# Mutating a nanobody against a DUF4926 protein

The target is a DUF4926 domain-containing protein from Gemmataceae, and the sequence used may be just one domain of it. Its binding site is built mostly from β-strands. The binder is a 125-residue nanobody.

Target sequence: MHTLVAHTKFTFGDRVRFDSEVQKCNGTGEILAITVEVDGSINYLISVPDTEYLYAGILEEEIALLEKDE

Starting nanobody: QVQLVESGGGVVQTGDSLMLSCTVSGHVSSNNDYGWFRQTPRKQREFVAAILIAYNITIYGNSVKGRFTVSRDNAKNMVYLRMNSLKPEDTAVYFCAVWADIYRMSLNAIGVDYWGQGTQVTVSS

The two are predicted to dock like this:
Amino acid sequence: MHTLVAHTKFTFGDRVRFDSEVQKCNGTGEILAITVEVDGSINYLISVPDTEYLYAGILEEEIALLEKDE
Amino acid sequence: QVQLVESGGGVVQTGDSLMLSCTVSGHVSSNNDYGWFRQTPRKQREFVAAILIAYNITIYGNSVKGRFTVSRDNAKNMVYLRMNSLKPEDTAVYFCAVWADIYRMSLNAIGVDYWGQGTQVTVSS
């Protein structure tokens, strides 16, 4: 059994907005997964409502937390 | 090159169960994601289910949540869709789909890299 500790700006279930030039996508959604790459970098899998839209590889700098009303 | 062959479609009654199979062959990587879409005449292909291999996550369309289950048999290179409690509105051509990219995880029809030819499912009232 191994334990991984990572410091991330966002966590599972966070409602966020994102705008990614690299992935050529934007929107609002929910953090579904967090990836720690071999070099220690962090990216996110974001689920957009209705589950027909799922965006992977979104970088922390491309994301902002939505408040409860947004 | 990846080839997808669906099977298991047919005519069933409302409330029945059916399992679709998709045989995946060709050059397949461990990072591929697999899924199912369906299409009725005059409509765009609708997302049904996906299995995200790298995350070990299954995702379902709202209209099928709780009734359908997607799974993979890695040893046989097979993807399955178990459909329970079928309704007439589930009548469609079902397509197996593969997203083949180690950097791309967008799971919509635009992002699909490979499609099967489809298998017809007809649910009678």
């Amino acid at each position: 059994m191994h334990t991984l500790v990572a410091h991330t700006k966002f966590t599972f279930g966070d409602r966020v907005r994102f705008d990614s030039e690299v992935q050529k996508c934007n929107g609002t959604g929910e953090i579904l997964a967090i990836t720690v790459e071999v070099d220690g970098s962090i990216n996110y899998l974001i689920s957009v409502p209705d589950t027909e839209y799922l965006y992977a590889g979104i970088l922390e700098e491309e994301i902002a937390l939505l408040e409860k009303d947004e | 090159q990846v080839q997808l062959v669906e099977s298991g479609g047919g005519v069933v009654q409302t409330g029945d169960s059916l399992m679709l199979s998709c045989t995946v062959s060709g050059h397949v990587s461990s990072n591929n994601d697999y899924g199912w879409f369906r299409q009725t005449p005059r409509k765009q292909r609708e997302f049904v289910a996906a299995i995200l291999i790298a995350y070990n996550i299954t995702i379902y369309g709202n209209s099928v949540k709780g009734r359908f289950t997607v799974s993979r048999d890695n040893a046989k290179n097979m993807v399955y869709l178990r459909m329970n409690s079928l309704k007439p509105e589930d009548t469609a051509v079902y397509f197996c789909a593969v997203w083949a990219d180690i950097y791309r995880m967008s799971l919509n029809a635009i992002g699909v890299d490979y499609w099967g030819q489809g298998t017809q499912v007809t649910v009678s009232s």

Numbering runs sequentially along each chain, without an antibody scheme. At the start, the nanobody's CDR2 rests L52 on target L54, Y55 on target A33 and L45, and I57 on target L32.

Every structure and binding outcome here is computed rather than measured. Each design is compared with its parent, the best design so far, and mutations carry forward only if the design beats it.

## A54R

A54R versus the parent, in predicted binding: advantage to the variant. Neither alanine nor arginine at this CDR2 position touches the target consistently, so the contacts leave the gain unexplained. A positive charge may suit this acidic target. R54 is kept.

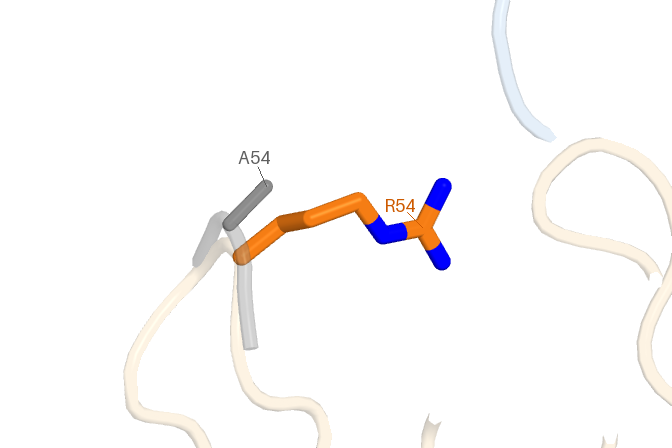
Close-up of A54R, with the old side chain gray and the new one orange; target residues, blue in these close-ups, are too distant to appear here. The close-ups each come from a single predicted structure, whose polar contacts are dashed; only those that persist from model to model count as bonds in the text.

## N108S

The predicted effect of N108S on binding is detrimental. In CDR3, N108 only grazes target T51, E52 and Y53, yet with serine the model cannot place the nanobody reliably. The longer amide may offer a polar reach that serine lacks. N108 stays.

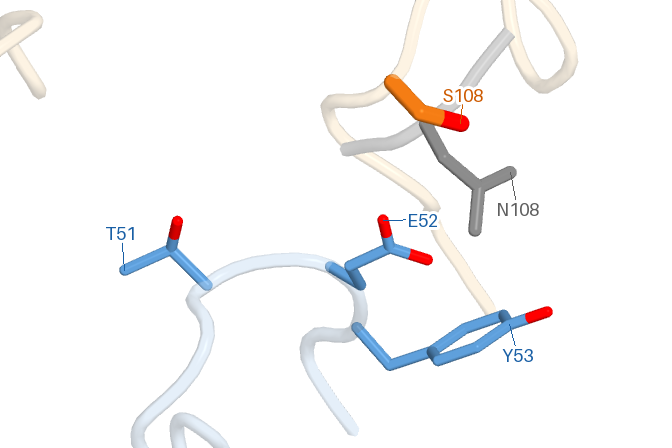
N108S beside target T51, E52 and Y53.

## S106K and I110K

For S106K with I110K, both in CDR3, the computed call on binding is favorable. K106 lies against target Y53, as serine did, while position 110 has no lasting contact before or after. Nearby, the nanobody's N108 gains a hydrogen bond to target E52.

Lysine's long stem suits an aromatic neighbor, and the added charge may help, but neither mutation can be credited alone. Both carry forward.

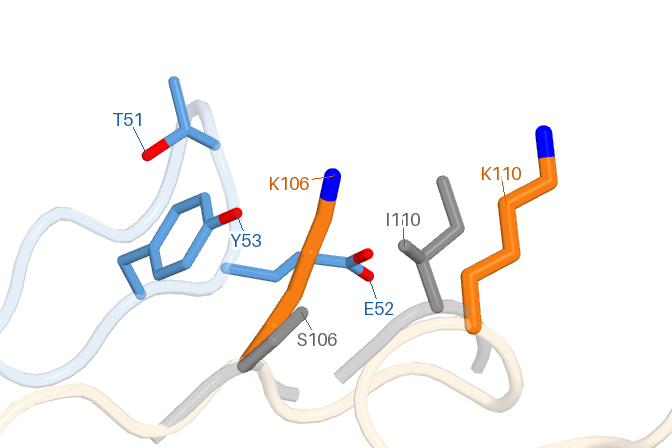
S106K and I110K, with target T51, E52 and Y53.

## L107F

Flagging L107F: probably far looser than the parent, by prediction. CDR3's L107 makes a backbone-to-backbone hydrogen bond with target E52 and packs against target L54. Phenylalanine leaves the binding mode uncertain. It is also hydrophobic, so the likely trouble is fitting a rigid ring where the backbones meet. L107 stays.

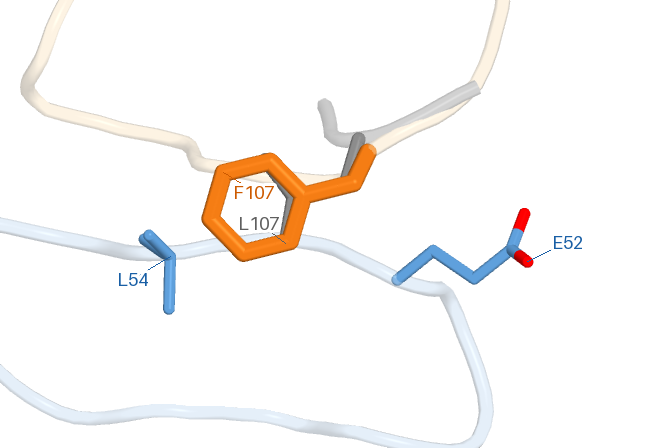
L107F laid onto the parent's pose, with target E52 and L54.

## R104I

The thing to know about R104I is that it greatly weakens the predicted interaction. R104, in CDR3, hydrogen-bonds to the backbone of target Q23 and K24 while lying against target Y53 and Y55. Isoleucine is shorter and has no side-chain donor, which may be why no dependable complex emerges. The parent stands.

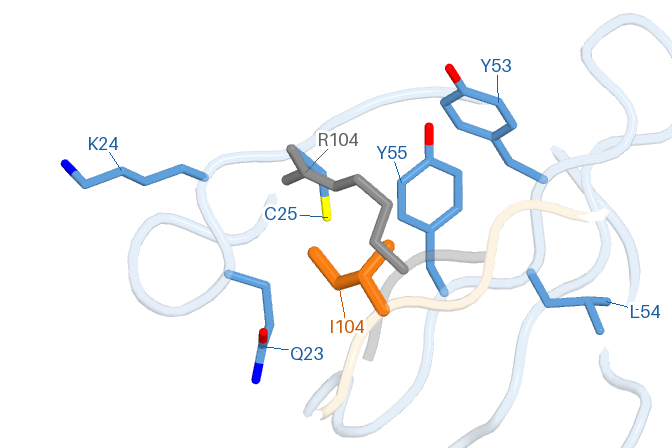
R104I among target Q23, K24, C25, Y53, L54 and Y55.

## L52F and R104D

From what the model says, L52F with R104D likely diminishes binding severely. CDR2's L52 had packed against target L54, and R104 had bridged the target's backbone and tyrosines. The variant has no trustworthy pose. Aspartate cannot replace arginine's donors and could account for the loss, so we learn little about F52. Neither is kept.

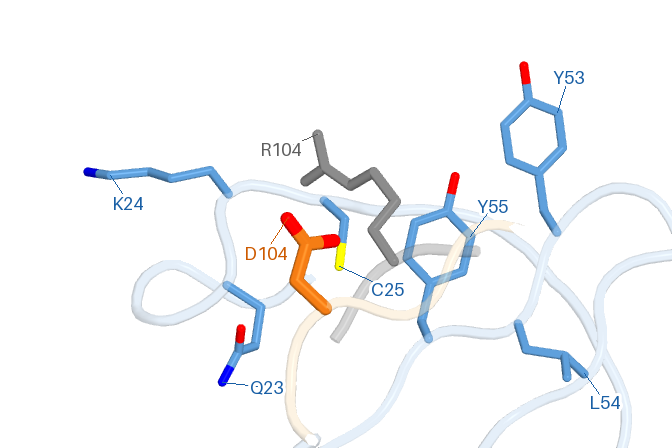
R104D with target Q23, K24, C25, Y53, L54 and Y55.

## M105I

M105I versus the parent, in modelled binding: the variant wins. Both residues at this CDR3 position share a backbone hydrogen bond with target L54 and pack against it, so the contacts do not explain the difference. Isoleucine favors extended backbones and may steady this stretch. I105 joins the parent.

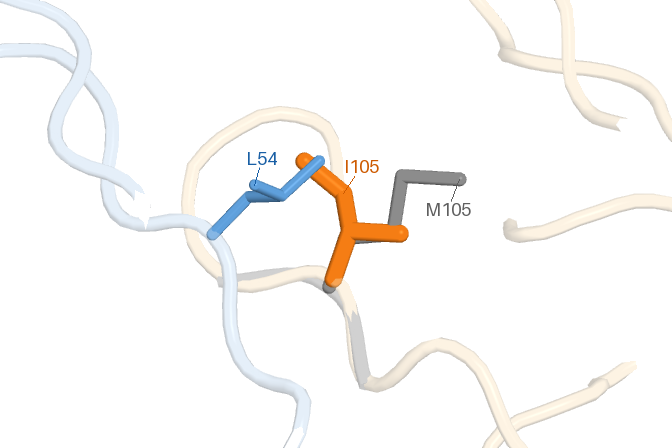
M105I next to target L54.

## Y103I, R104G and L107V

The predicted effect of Y103I, R104G and L107V together is strongly detrimental. In the parent, Y103 packs on target A56 and bonds to it backbone to backbone. This design shrinks that CDR3 residue, removes the R104 side chain and shortens L107 beside target L54. The model no longer settles on a pose, and the blame cannot be divided. All are dropped.

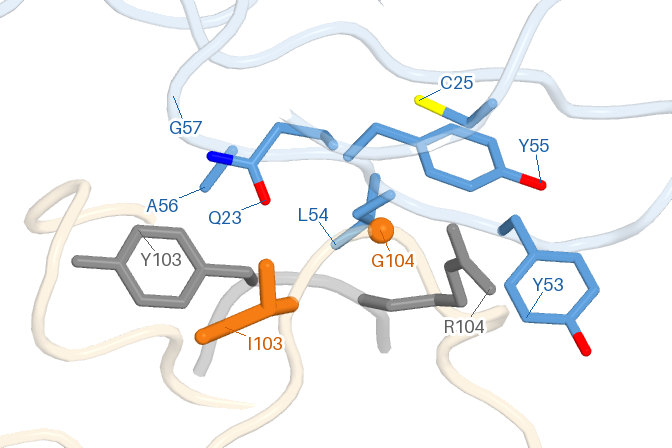
R104G and Y103I laid onto the parent's pose, with target Q23, C25, Y53, L54, Y55, A56 and G57.

## D33P

For D33P, the model's call on binding is favorable. This CDR1 position has no persistent target contact as either residue, but the nanobody's Y55 now also packs on target A56. The benefit is presumably indirect, perhaps from a stiffer loop or the removal of a negative charge. P33 is retained.

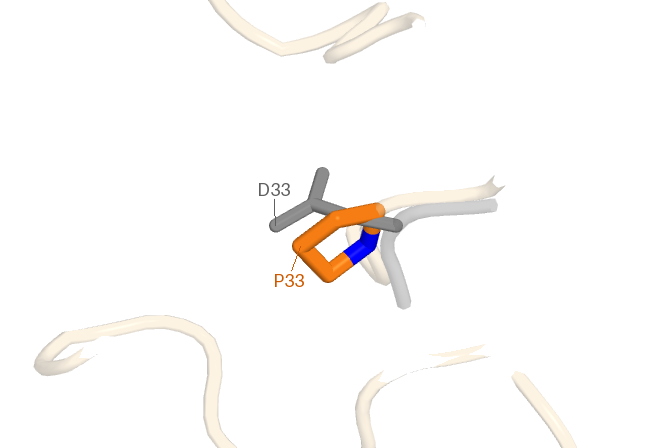
D33P, with no target residue near enough to draw.

## R104E

Flagging R104E: binding is expected to be much looser than the parent's. Glutamate still lies against target Y53 and Y55, but the hydrogen bonds to the backbone of target Q23 and K24 disappear. A carboxylate cannot donate to carbonyls, and packing alone appears insufficient. R104 stays.

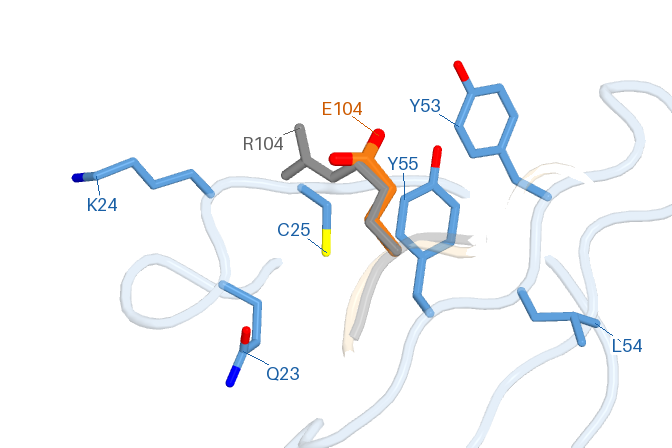
R104E with target Q23, K24, C25, Y53, L54 and Y55.

## N108Y

The thing to know about N108Y is that it sharply weakens modelled binding. Tyrosine gives up the hydrogen bond to target E52, instead bonding to and packing on target Y53. New contacts need not be better ones: a compact amide seems to suit this spot more than a ring. The mutation is discarded.

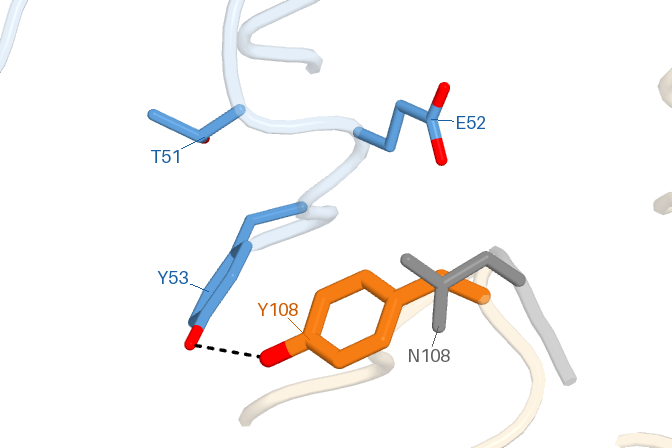
N108Y near target T51, E52 and Y53.

## L107G and N108S

According to the model, L107G with N108S likely cuts binding heavily. Both parent residues hydrogen-bond to target E52, and L107 also covers target L54. With the smaller pair, the nanobody's placement becomes doubtful. Glycine may cost both packing and rigidity, though serine was already unfavorable alone in an earlier parent. Neither carries forward.

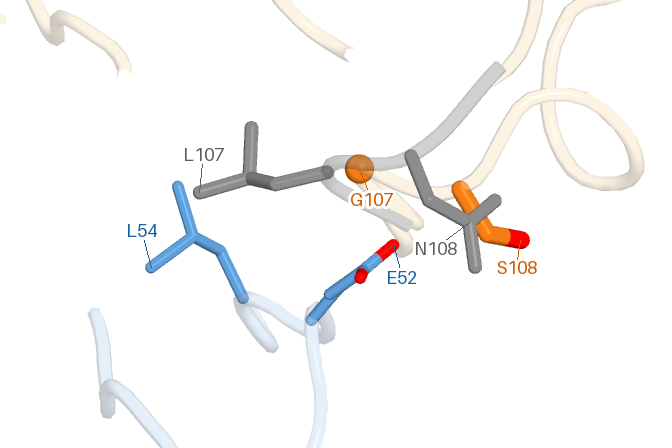
L107G and N108S, with target E52 and L54.

## R104Y, K106V and L107V

R104Y, K106V and L107V versus the parent, in predicted binding: a large advantage to the parent. The original side chains cover target Y53, L54 and Y55, and the variant yields no convincing complex. Losing arginine's hydrogen bonds is a plausible cause, but the valines' shorter reach may contribute. The parent is unchanged.

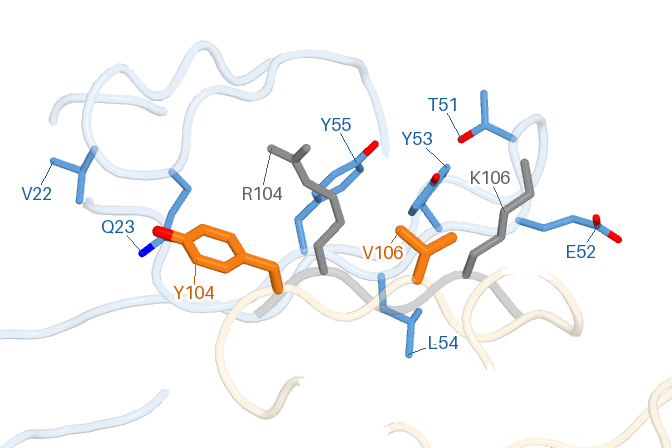
R104Y and K106V laid onto the parent's pose, with target V22, Q23, T51, E52, Y53, L54 and Y55.

## V28I, I57L and A100L

The computed effect of V28I, I57L and A100L on binding is favorable. Positions 28 in CDR1 and 100 in CDR3 make no regular target contact before or after. In CDR2, L57 keeps isoleucine's contact with target L32 and adds target L45. Leucine may fit this hydrophobic patch better, although no design isolates it. All three are kept.

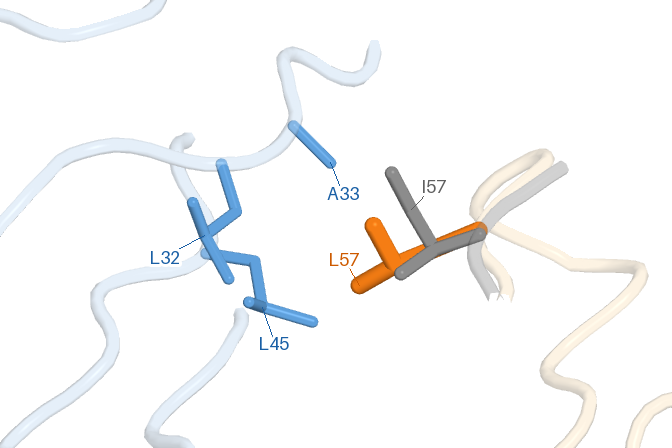
I57L against target L32, A33 and L45.

## Y103R, R104H and L107I

For Y103R, R104H and L107I together, the predicted call is strongly unfavorable. R103 keeps the backbone bond to target A56 but loses tyrosine's packing on target A56 and G57. H104 still meets the target's tyrosines and bonds to the Q23 backbone, but misses target K24. I107 preserves leucine's contacts.

In CDR2, Y55 also loses target A56, and L57 loses target L45. Backbone pairing alone thus seems insufficient, and the design is set aside.

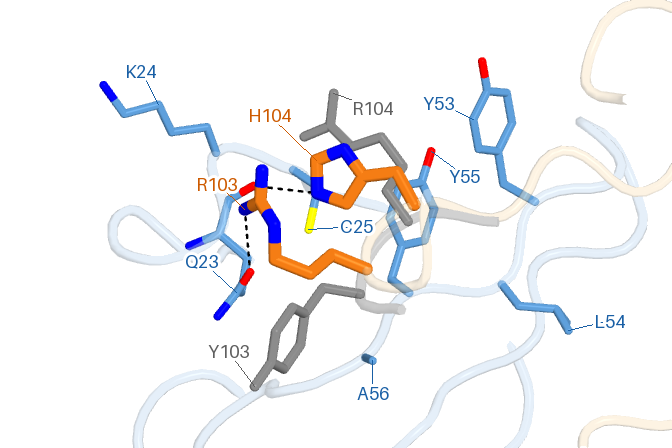
R104H and Y103R, with target Q23, K24, C25, Y53, L54, Y55 and A56.

## N108L

Flagging N108L: predicted to be looser than the parent. Leucine is close to asparagine in size and touches target E52, but the hydrogen bond is gone. This suggests that polarity matters here as well as shape. N108 remains.

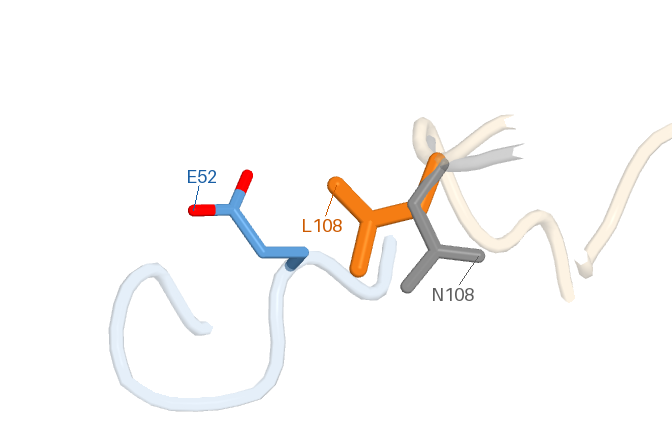
N108L beside target E52.

## R104N and I105V

The thing to know about R104N with I105V is that the pair greatly weakens predicted binding. The model is unsure where this variant sits. Asparagine can donate hydrogen bonds but is probably too short to reach past the target's tyrosines to Q23 and K24. Valine offers target L54 less surface, though its own effect is unknown. Both are dropped.

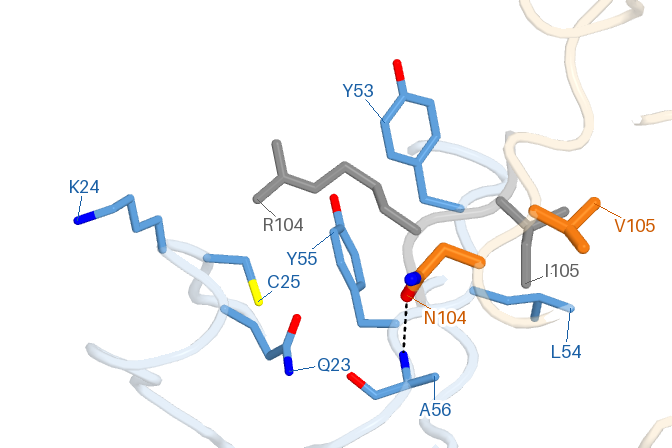
R104N and I105V, with target Q23, K24, C25, Y53, L54, Y55 and A56.

## R104Y

From what the model says, R104Y alone likely diminishes binding drastically. Tyrosine might seem a natural partner for target Y53 and Y55, yet no reliable pose results. Its rigid ring and single hydroxyl apparently cannot reproduce arginine's bonds to the target backbone. R104 stays.

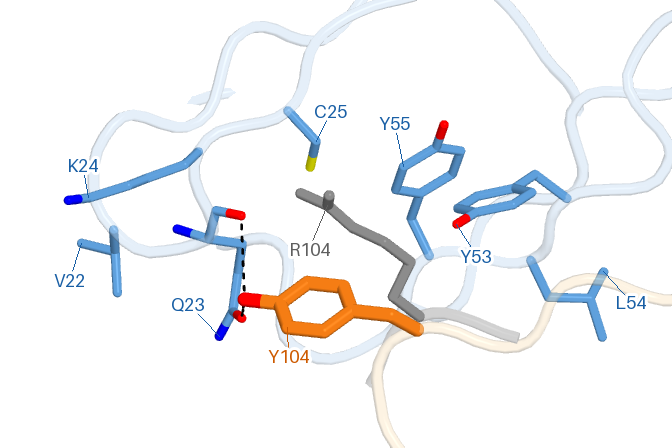
R104Y with target V22, Q23, K24, C25, Y53, L54 and Y55.

## L52D

L52D versus the parent, in predicted binding: the parent comes out ahead. By now CDR2's L52 only brushes target L45 and L54, and aspartate loses even that. The nanobody's Y55 also lets go of target A56, and its L57 of target L45. Leucine may support its neighbors in a way that a charged residue cannot, and it is retained.

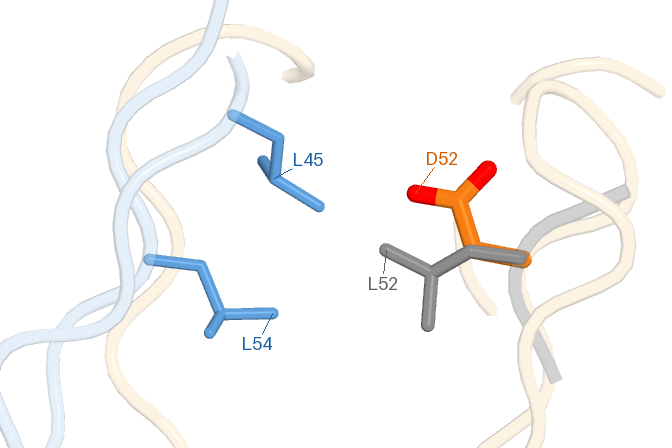
L52D near target L45 and L54.

## What this target wants

The best design carries V28I, D33P, A54R, I57L, A100L, M105I, S106K and I110K. It is predicted to bind far better than the start, with a confidently modelled interface.

Final nanobody: QVQLVESGGGVVQTGDSLMLSCTVSGHISSNNPYGWFRQTPRKQREFVAAILIRYNLTIYGNSVKGRFTVSRDNAKNMVYLRMNSLKPEDTAVYFCAVWLDIYRIKLNAKGVDYWGQGTQVTVSS

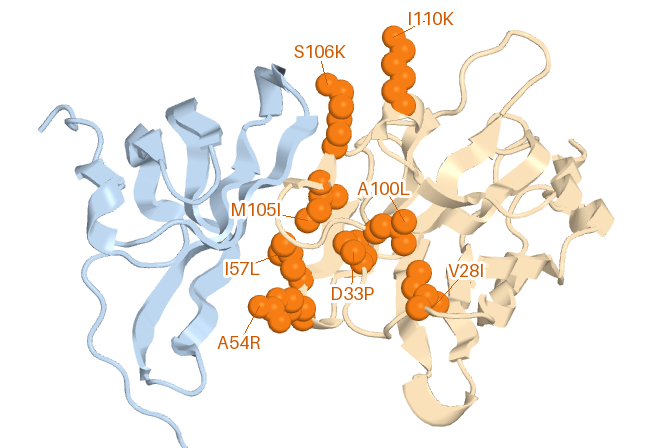
The final complex, with the target pale blue, the nanobody pale orange and the side chains that differ from the start as orange spheres.

The predictions favor a CDR3 that pairs with the target like an extra β-strand. The nanobody's Y103, I105 and L107 make backbone bonds to target A56, L54 and E52, respectively, and add hydrophobic packing. Between them, R104 lies on target Y53 and Y55 and reaches the Q23 and K24 backbone, while K106 rests on target Y53. Position 108 does best as asparagine, bonded to target E52.

In CDR2, the predictions favor hydrophobic side chains: Y55 on target A33, L45 and A56, L57 on target L32 and L45, and I59 on target L54. R54 forms a salt bridge with target E37 in the final model, although none was apparent when it was introduced.

Above all, the predictions argue against replacing R104, since every design that does so fares far worse. They also disfavor phenylalanine at nanobody position 107, serine, leucine or tyrosine at 108, and aspartate at 52.